Q: What is the target, and where does the binder sit on it?

A: The target is a nickel-type superoxide dismutase maturation protease from the Terrabacteria group. The binder, a nanobody, is modelled against a patch of strands and adjoining loops that mixes hydrophobic and charged side chains. All structures and outcomes here are predictions from models, with no experimental test behind them.

Q: Here are the sequences, each numbered sequentially rather than by an antibody scheme.

Target: MLPMDGLRASQAGDYWRWLCRRYRRFRVTGRSMLPTLNPGTELLYNPHAYQQQAPAPGDIVIAQHPQQPDLPIVKRVELILPDGAIVLRGDNRAESSDSLAFGPVAPALILGRVICTFP

Starting nanobody: QVQLVESGGGLVQAGGSLRLSCAASGFTLSEYDMNWFRRAPGKEREFVAAISRIRDSTFYTDSVQGRFTISRDHAKNTVSLQMNSLRPEDTAVYYCAARRIRGGRLTTYWGQGTRVTVSA

Predicted structure:
């Protein structure tokens, strides 16, 4: 997986059925991750990726919006601040509402690491 | 030997400007997230600004947003902090830091600091 350029495409058939039992699905609804992720793209994310390690800069994550508790968002981890707070940025700088708007987020708001696109 | 050396501090009147510089030797700054911290008299060290390794994206603490600009020169292996519209509250020793998280482990290298005093 290439976290700076994008995610590896999912592969066919029975392998993805198996992965869907382990991982969770997320549909991209906005333009904030262009050109990396197009609106409508389905993703798989690992909700357990960060149980034993912190997110790292470059990871693409699903996070809970800090001001809208029922709104999951997809962003890239840009920085980890000294207090452990996580700066999230969209890959589309012109059209992203991210930590420039709502500030860094607590690690608890990171729901998982994006693994790949799902066909 | 790994070193970070800050320069550019000094005494300046409120409303003035200073440019701090941080030069690295013994390692390549482009491999690190670069940060500025400051410690005011009698206070704990606090975060000021960062520039990311992955895209040179910048982030600032609220009190300096719009007044300070962090930048990185990959060819000179330096990071700078342009400080405009300085206030007496900005008086502190300013530290450059190189930070990298690799495999869940944080590595931090610190400079010795440069003193900035802003007079009323």
């Amino acid at each position: 997986m290439l976290p700076m350029d994008g995610l590896r495409a999912s592969q066919a058939g029975d392998y993805w059925r198996w992965l869907c039992r382990r991982y969770r699905r997320f549909r991209v609804t906005g333009r904030s991750m262009l050109p990396t992720l197009n609106p409508g793209t389905e993703l798989l994310y690992n909700p357990h990726a960060y149980q034993q390690q912190a997110p790292a800069p470059g990871d693409i994550v699903i996070a809970q919006h800090p001001q809208q508790p029922d709104l999951p968002i997809v962003k890239r981890v840009e920085l980890i601040l000294p207090d452990g707070a996580i700066v999230l940025r969209g890959d589309n700088r012109a059209e992203s509402s991210d930590s420039l708007a709502f500030g860094p987020v607590a690690p608890a708001l990171i729901l998982g690491r994006v693994i790949c696109t799902f066909p | 030997q790994v070193q970070l050396v800050e320069s550019g501090g000094g005494l300046v009147q409120a409303g003035g400007s200073l440019r701090l510089s941080c030069a690295a030797s013994g390692f390549t700054l482009s491999e690190y997230d670069m940060n500025w911290f400051r410690r005011a008299p009698g206070k704990e060290r606090e975060f000021v600004a960062a520039i990311s390794r992955i895209r040179d994206s910048t982030f600032y603490t609220d009190s300096v947003q719009g007044r300070f600009t962090i930048s990185r020169d990959h060819a000179k292996n330096t990071v700078s902090l342009q400080m405009n519209s300085l206030r007496p509250e900005d008086t502190a020793v300013y530290y450059c830091a190189a930070r990298r998280i690799r495999g869940g482990r944080l590595t931090t290298y610190w400079g010795q600091g440069t003193r900035v005093t802003v007079s009323a």

What happens with the nanobody edits R55H and F59L, both in CDR2?

A: They bring a large predicted loss. Originally, Arg55 forms salt bridges with target Glu78 and Asp91, while Phe59 rests against target Leu81, Val87 and Pro104. The variant has no reliable placement. Histidine is mostly neutral and leucine is smaller than phenylalanine, so either edit could contribute.

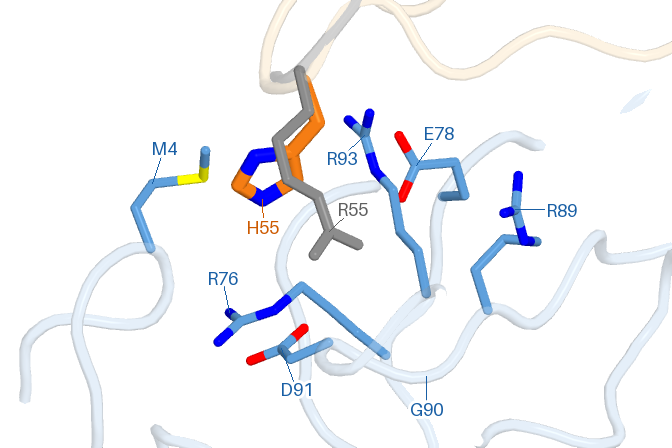
R55H is overlaid on the earlier pose, with the old side chain gray, the new one orange, and target residues including Glu78 and Asp91 blue. In every panel, a dashed line is a polar contact in that particular model; the discussion ignores those that don't recur across predictions.

Q: What about F59W alone?

A: That is a predicted gain, and it becomes the working design. Trp59 keeps the contacts with target Leu81, Val87 and Pro104 and also reaches Ser99 and Leu100, so the larger ring probably covers more of this mostly hydrophobic patch. Nearby, binder Ser57 switches a hydrogen bond from target Arg89 to Arg93.

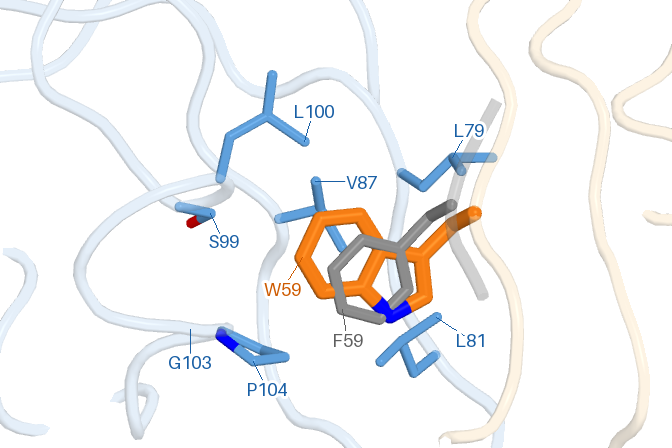
F59W is shown beside target Leu81, Val87, Ser99, Leu100 and Pro104.

Q: How does R55E fare with W59F?

A: The predicted loss is large, and no dependable complex emerges. Restoring phenylalanine gives up the larger ring, while Glu55 would put a negative charge beside target Glu78 and Asp91. Repulsion is a plausible cause, though the edits are not separated.

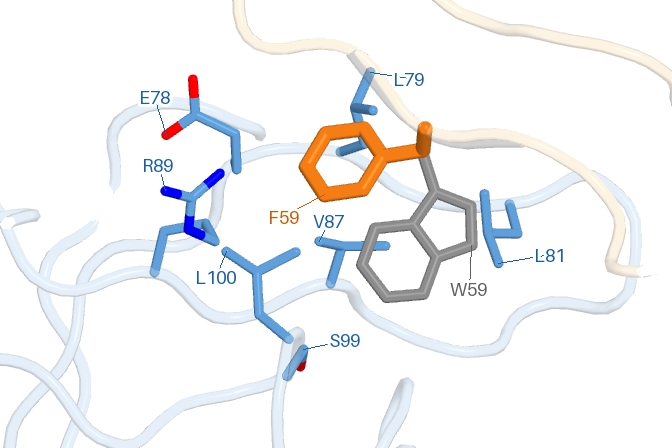
W59F is overlaid on the earlier pose near target Leu81, Val87 and Leu100.

Q: And R55Y with W59F?

A: This pair also gives a large predicted loss. Tyrosine can form hydrogen bonds but cannot replace arginine's salt bridges, and the ring at binder position 59 shrinks at the same time. The pose is too uncertain to show what either new residue touches.

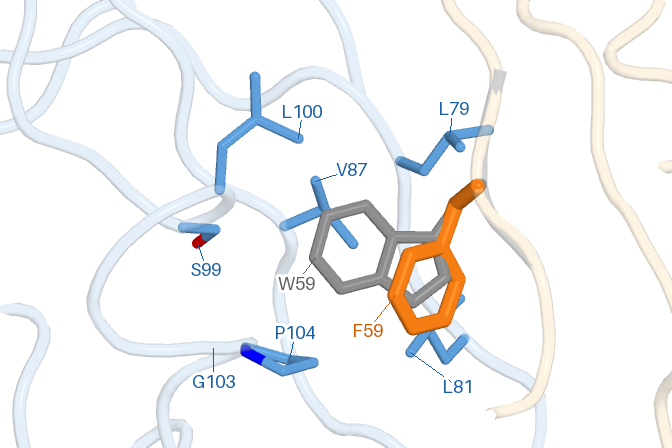
W59F appears on the earlier pose with target Val87, Ser99, Leu100 and Pro104.

Q: Suppose R55D is paired with I101Y in CDR3?

A: A large predicted loss follows, with no trustworthy pose. Asp55 would face the target's acidic pair with a like charge. Ile101 lies against target Ala56, Pro57 and Ile80, where a bulkier tyrosine might also fit poorly.

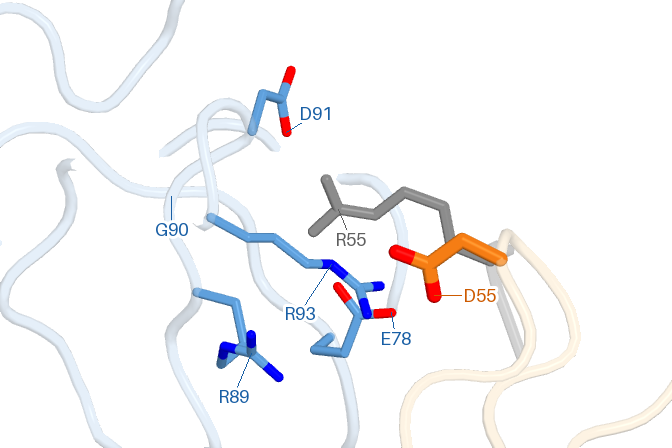
R55D is set on the earlier pose beside target Glu78, Asp91 and Arg93.

Q: What do R55Y and R99A do together?

A: They produce a large predicted loss. Arg99, in CDR3, donates a hydrogen bond to the backbone of target Ile80, which alanine's side chain cannot do. The variant gives up both that link and the salt bridges of Arg55, and its position on the target becomes uncertain.

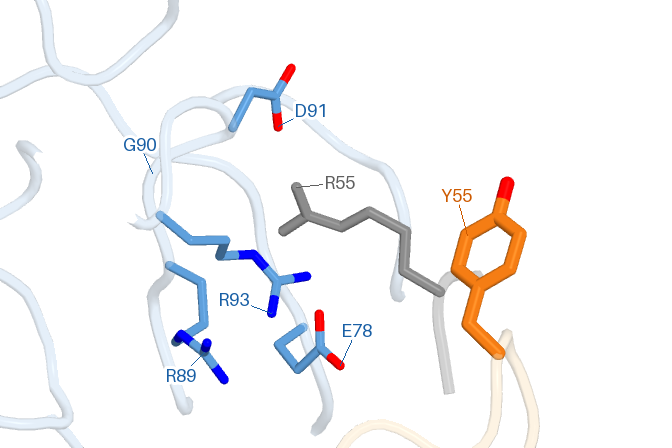
R55Y is shown with target Glu78, Arg89, Asp91 and Arg93.

Q: And R99A by itself?

A: Even alone, it causes a large predicted loss and leaves the pose unresolved. In this working design, the long arginine side chain or its hydrogen bond to target Ile80 appears to help hold the nanobody in place.

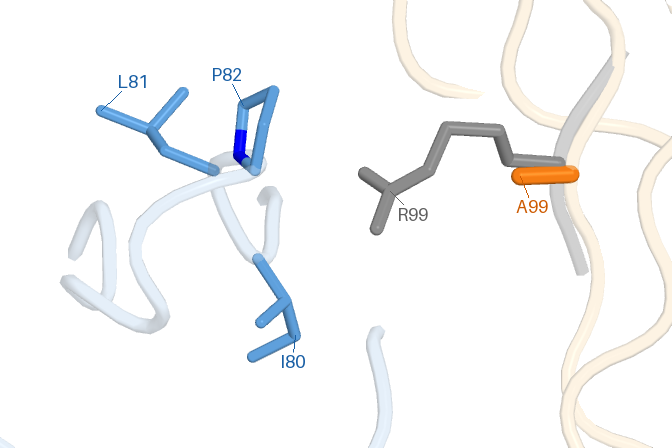
R99A is overlaid on the earlier pose near target Ile80, Leu81 and Pro82.

Q: What comes of W59G?

A: The result is a large predicted loss. Trp59 spreads across target Leu81, Val87, Ser99, Leu100 and Pro104, whereas glycine has no side chain to offer. Lost packing, perhaps with a looser backbone, may explain why no convincing complex is modelled.

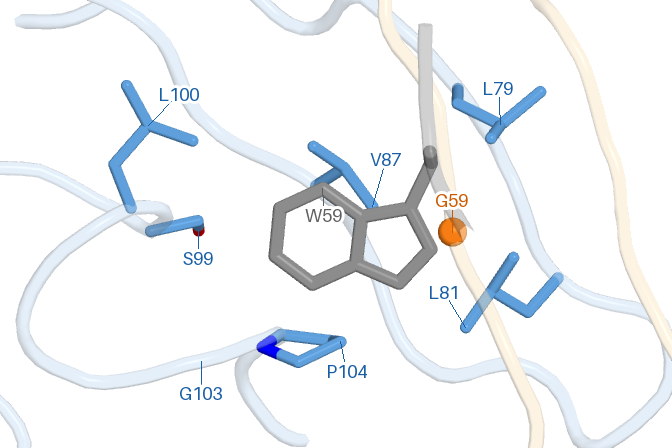
W59G is shown facing target Leu81, Val87, Leu100 and Pro104.

Q: How about R55T with W59Y?

A: That variant shows a large predicted loss and cannot be placed reliably. Threonine is short and neutral, a poor substitute for an arginine reaching target Glu78 and Asp91. Tyr59 stays aromatic but is smaller than tryptophan, so both edits may share responsibility.

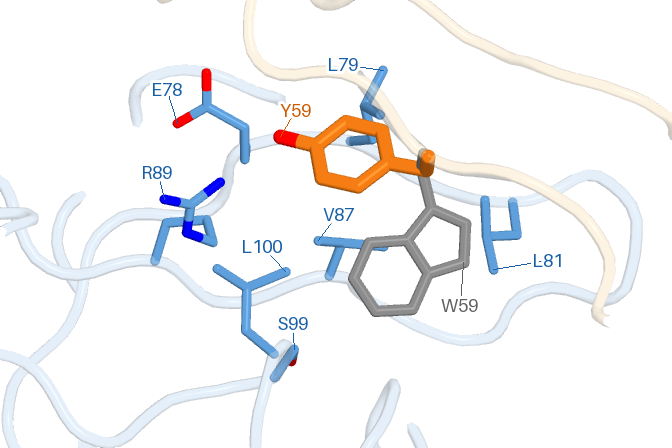
W59Y appears on the earlier pose among target Leu81, Val87, Arg89 and Leu100.

Q: Elsewhere in CDR2, what do I54N and S57G do?

A: Together they give a large predicted loss. Binder Ile54 sits against target Pro57, Gly58 and Glu78, and binder Ser57 hydrogen-bonds to target Glu78 and Arg93. Asparagine makes the former position polar, and glycine removes the latter's hydroxyl. The resulting pose is uncertain, and either change could matter.

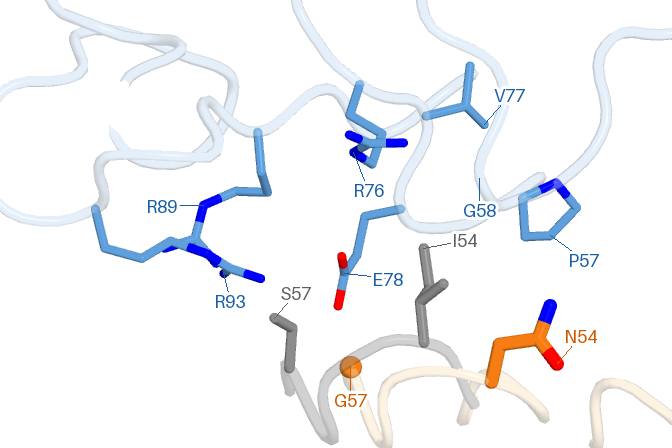
I54N and S57G are shown with target Pro57, Gly58, Glu78 and Arg93.

Q: What if R53Q in CDR2 accompanies R99A?

A: The pair yields a predicted gain, and both edits join the working design. Binder Gln53 rests on target Pro57, whose backbone Arg53 hydrogen-bonds to before the edit. Ala99 only grazes target Ile80, Leu81 and Pro82, but binder Asp33 now hydrogen-bonds to the Ile80 backbone and binder Asn35 meets Pro82. Meanwhile, binder Phe47 loses contact with target Pro82, and Trp59 with target Leu81.

Since R99A alone is a large loss in the same background, its effect depends on position 53. Perhaps glutamine lets the interface settle differently around the small alanine. No variant shows R53Q alone.

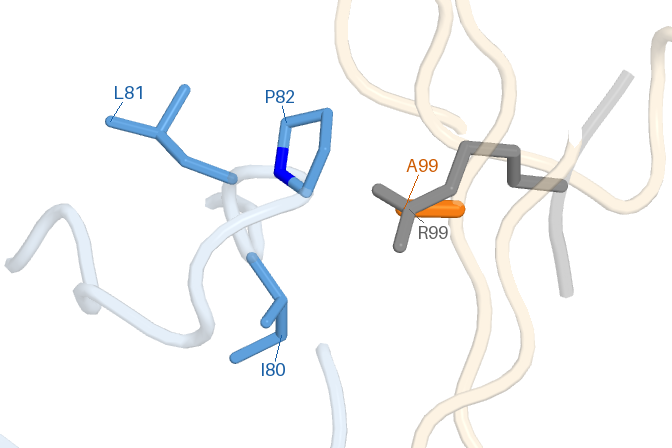
R99A is shown next to target Ile80, Leu81 and Pro82.

Q: From there, what does A99V do?

A: It leads to a large predicted loss, with no well-defined pose. Ala99 sits at the edge of contact with target Ile80, Leu81 and Pro82. Valine branches close to the backbone and may crowd that spot or disturb CDR3. Size alone seems an incomplete explanation, because earlier designs accommodate the longer, flexible arginine.

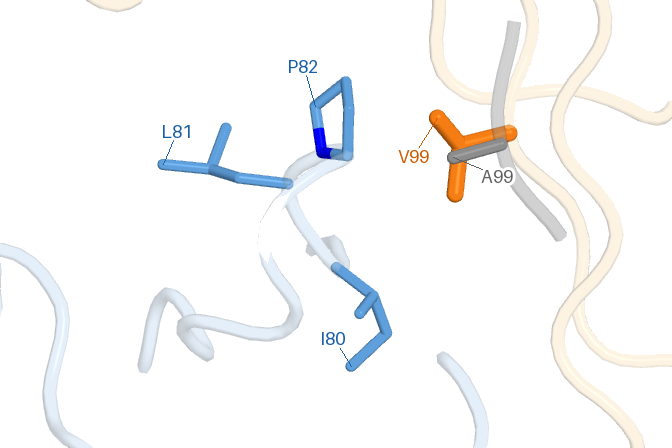
A99V is shown opposite target Ile80, Leu81 and Pro82.

Q: And I54T?

A: Here the predicted loss is large. Threonine keeps isoleucine's branching but is smaller and more polar, and the variant has no secure placement. This single edit suggests that Ile54's nonpolar bulk against target Pro57, Gly58 and Glu78 matters, which also fits the variant containing I54N.

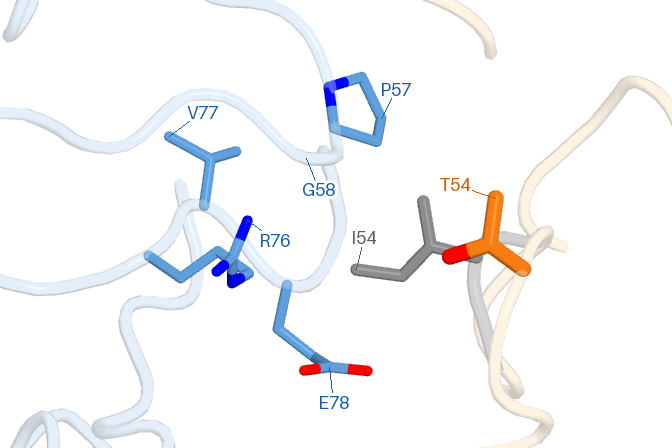
I54T is set on the earlier pose beside target Pro57, Gly58 and Glu78.

Q: What is the effect of T108W in CDR3?

A: It is a large predicted loss. Thr108 touches target Pro82, as do binder Asn35 and Phe37. There may be no room for tryptophan among them, although the pose is too doubtful to establish a clash.

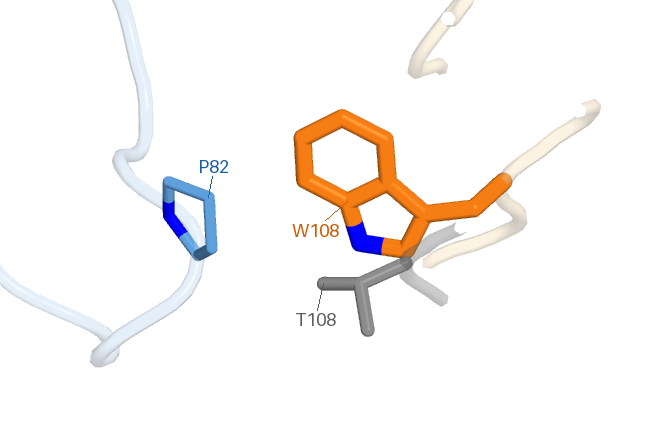
T108W is shown with target Pro82.

Q: How do W59L and the CDR3 edit G104Q fare?

A: They deliver a predicted gain and are both carried into the working design. Leu59 keeps target Val87 and Leu100 but gives up Ser99, Gly103 and Pro104. Binder Gln104 hydrogen-bonds to the backbone of target Gln51 and Gln52 and lies against target Gln52 and Gln53. The backbone hydrogen bond to target Ala54 passes from binder Gly104 to binder Gly103, and Ile101 trades target Pro57 and Ile80 for Ala54.

The added loop contacts may outweigh the reduced packing at position 59, but neither edit is isolated.

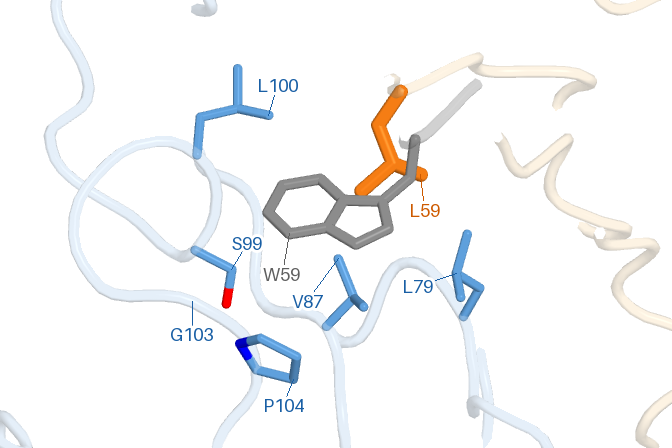
W59L is shown near target Val87, Ser99, Leu100 and Pro104.

Q: What about R55Q alone?

A: A large predicted loss results, and the complex is no longer reliably modelled. Glutamine is fairly long and polar but cannot form salt bridges with target Glu78 and Asp91. This isolates position 55 and suggests that arginine's charge and reach are valuable, despite the like charge of target Arg76 nearby.

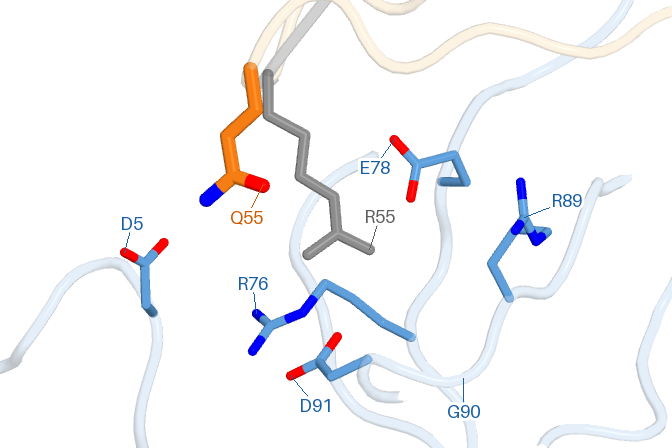
R55Q is overlaid on the earlier pose with target Arg76, Glu78 and Asp91.

Q: And R55D with Q104G?

A: That combination is a large predicted loss. It reverses the charge facing target Glu78 and Asp91 and removes the side chain that bonds to the backbone of target Gln51 and Gln52. Both changes plausibly hurt, and no credible pose remains.

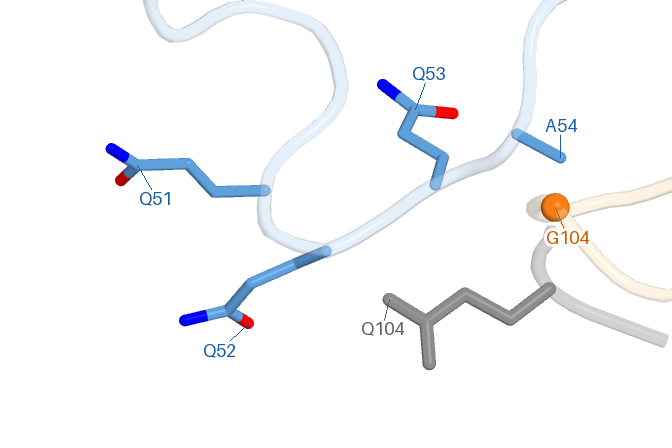
Q104G appears on the earlier pose beside target Gln51, Gln52, Gln53 and Ala54.

Q: What happens with T58S in CDR2 and I101T?

A: The variant suffers a large predicted loss. Ser58, like Thr58, only brushes target Arg89. Ile101 contacts target Ala54 and Ala56, whereas Thr101 contacts Ala54 and Ile80 and hydrogen-bonds to the backbone of target Pro55. These contacts do not explain so large a loss.

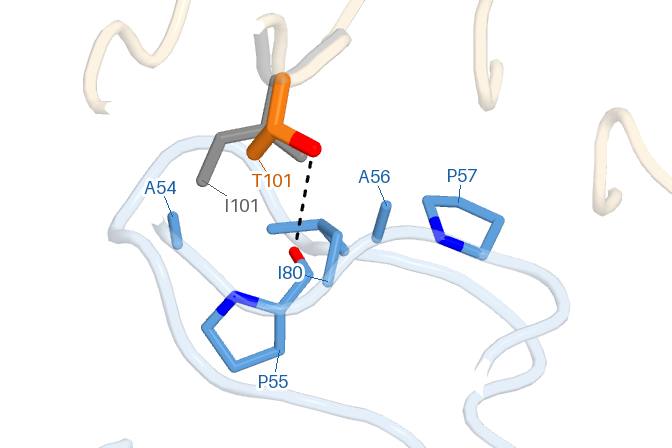
I101T is shown among target Ala54, Pro55, Ala56 and Ile80.

Q: Which design is best overall?

A: It is the working design carrying R53Q, F59L, R99A and G104Q relative to the start, a large predicted gain overall with a confidently modelled interface.

Its sequence is: QVQLVESGGGLVQAGGSLRLSCAASGFTLSEYDMNWFRRAPGKEREFVAAISQIRDSTLYTDSVQGRFTISRDHAKNTVSLQMNSLRPEDTAVYYCAAARIRGQRLTTYWGQGTRVTVSA

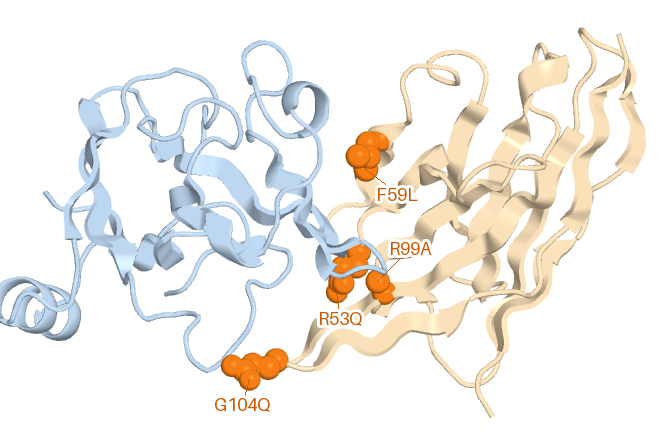
The whole final complex shows the target in pale blue and the binder in pale orange, with side chains that differ from the start as orange spheres.

Q: So what does this target want from a binder?

A: The predictions favor arginine at binder position 55, facing target Glu78 and Asp91, with a nonpolar isoleucine at 54. They favor a hydrophobic side chain at 59 against target Val87 and Leu100: tryptophan improves on phenylalanine, and leucine serves alongside Gln104, whose amide reaches the backbone of the target loop. Alanine at 99 is favored only in company with binder Gln53.

In the best model, binder Asp33 and Ser52 also hydrogen-bond to the target strand, while Asn35, Phe37, Thr108 and Trp110 surround target Pro82, though of these only Thr108 is varied.

The predictions argue against neutral or acidic residues at binder position 55, small polar ones at 54, glycine at 59, valine at 99 and tryptophan at 108, as well as the pairing of Ser58 with Thr101.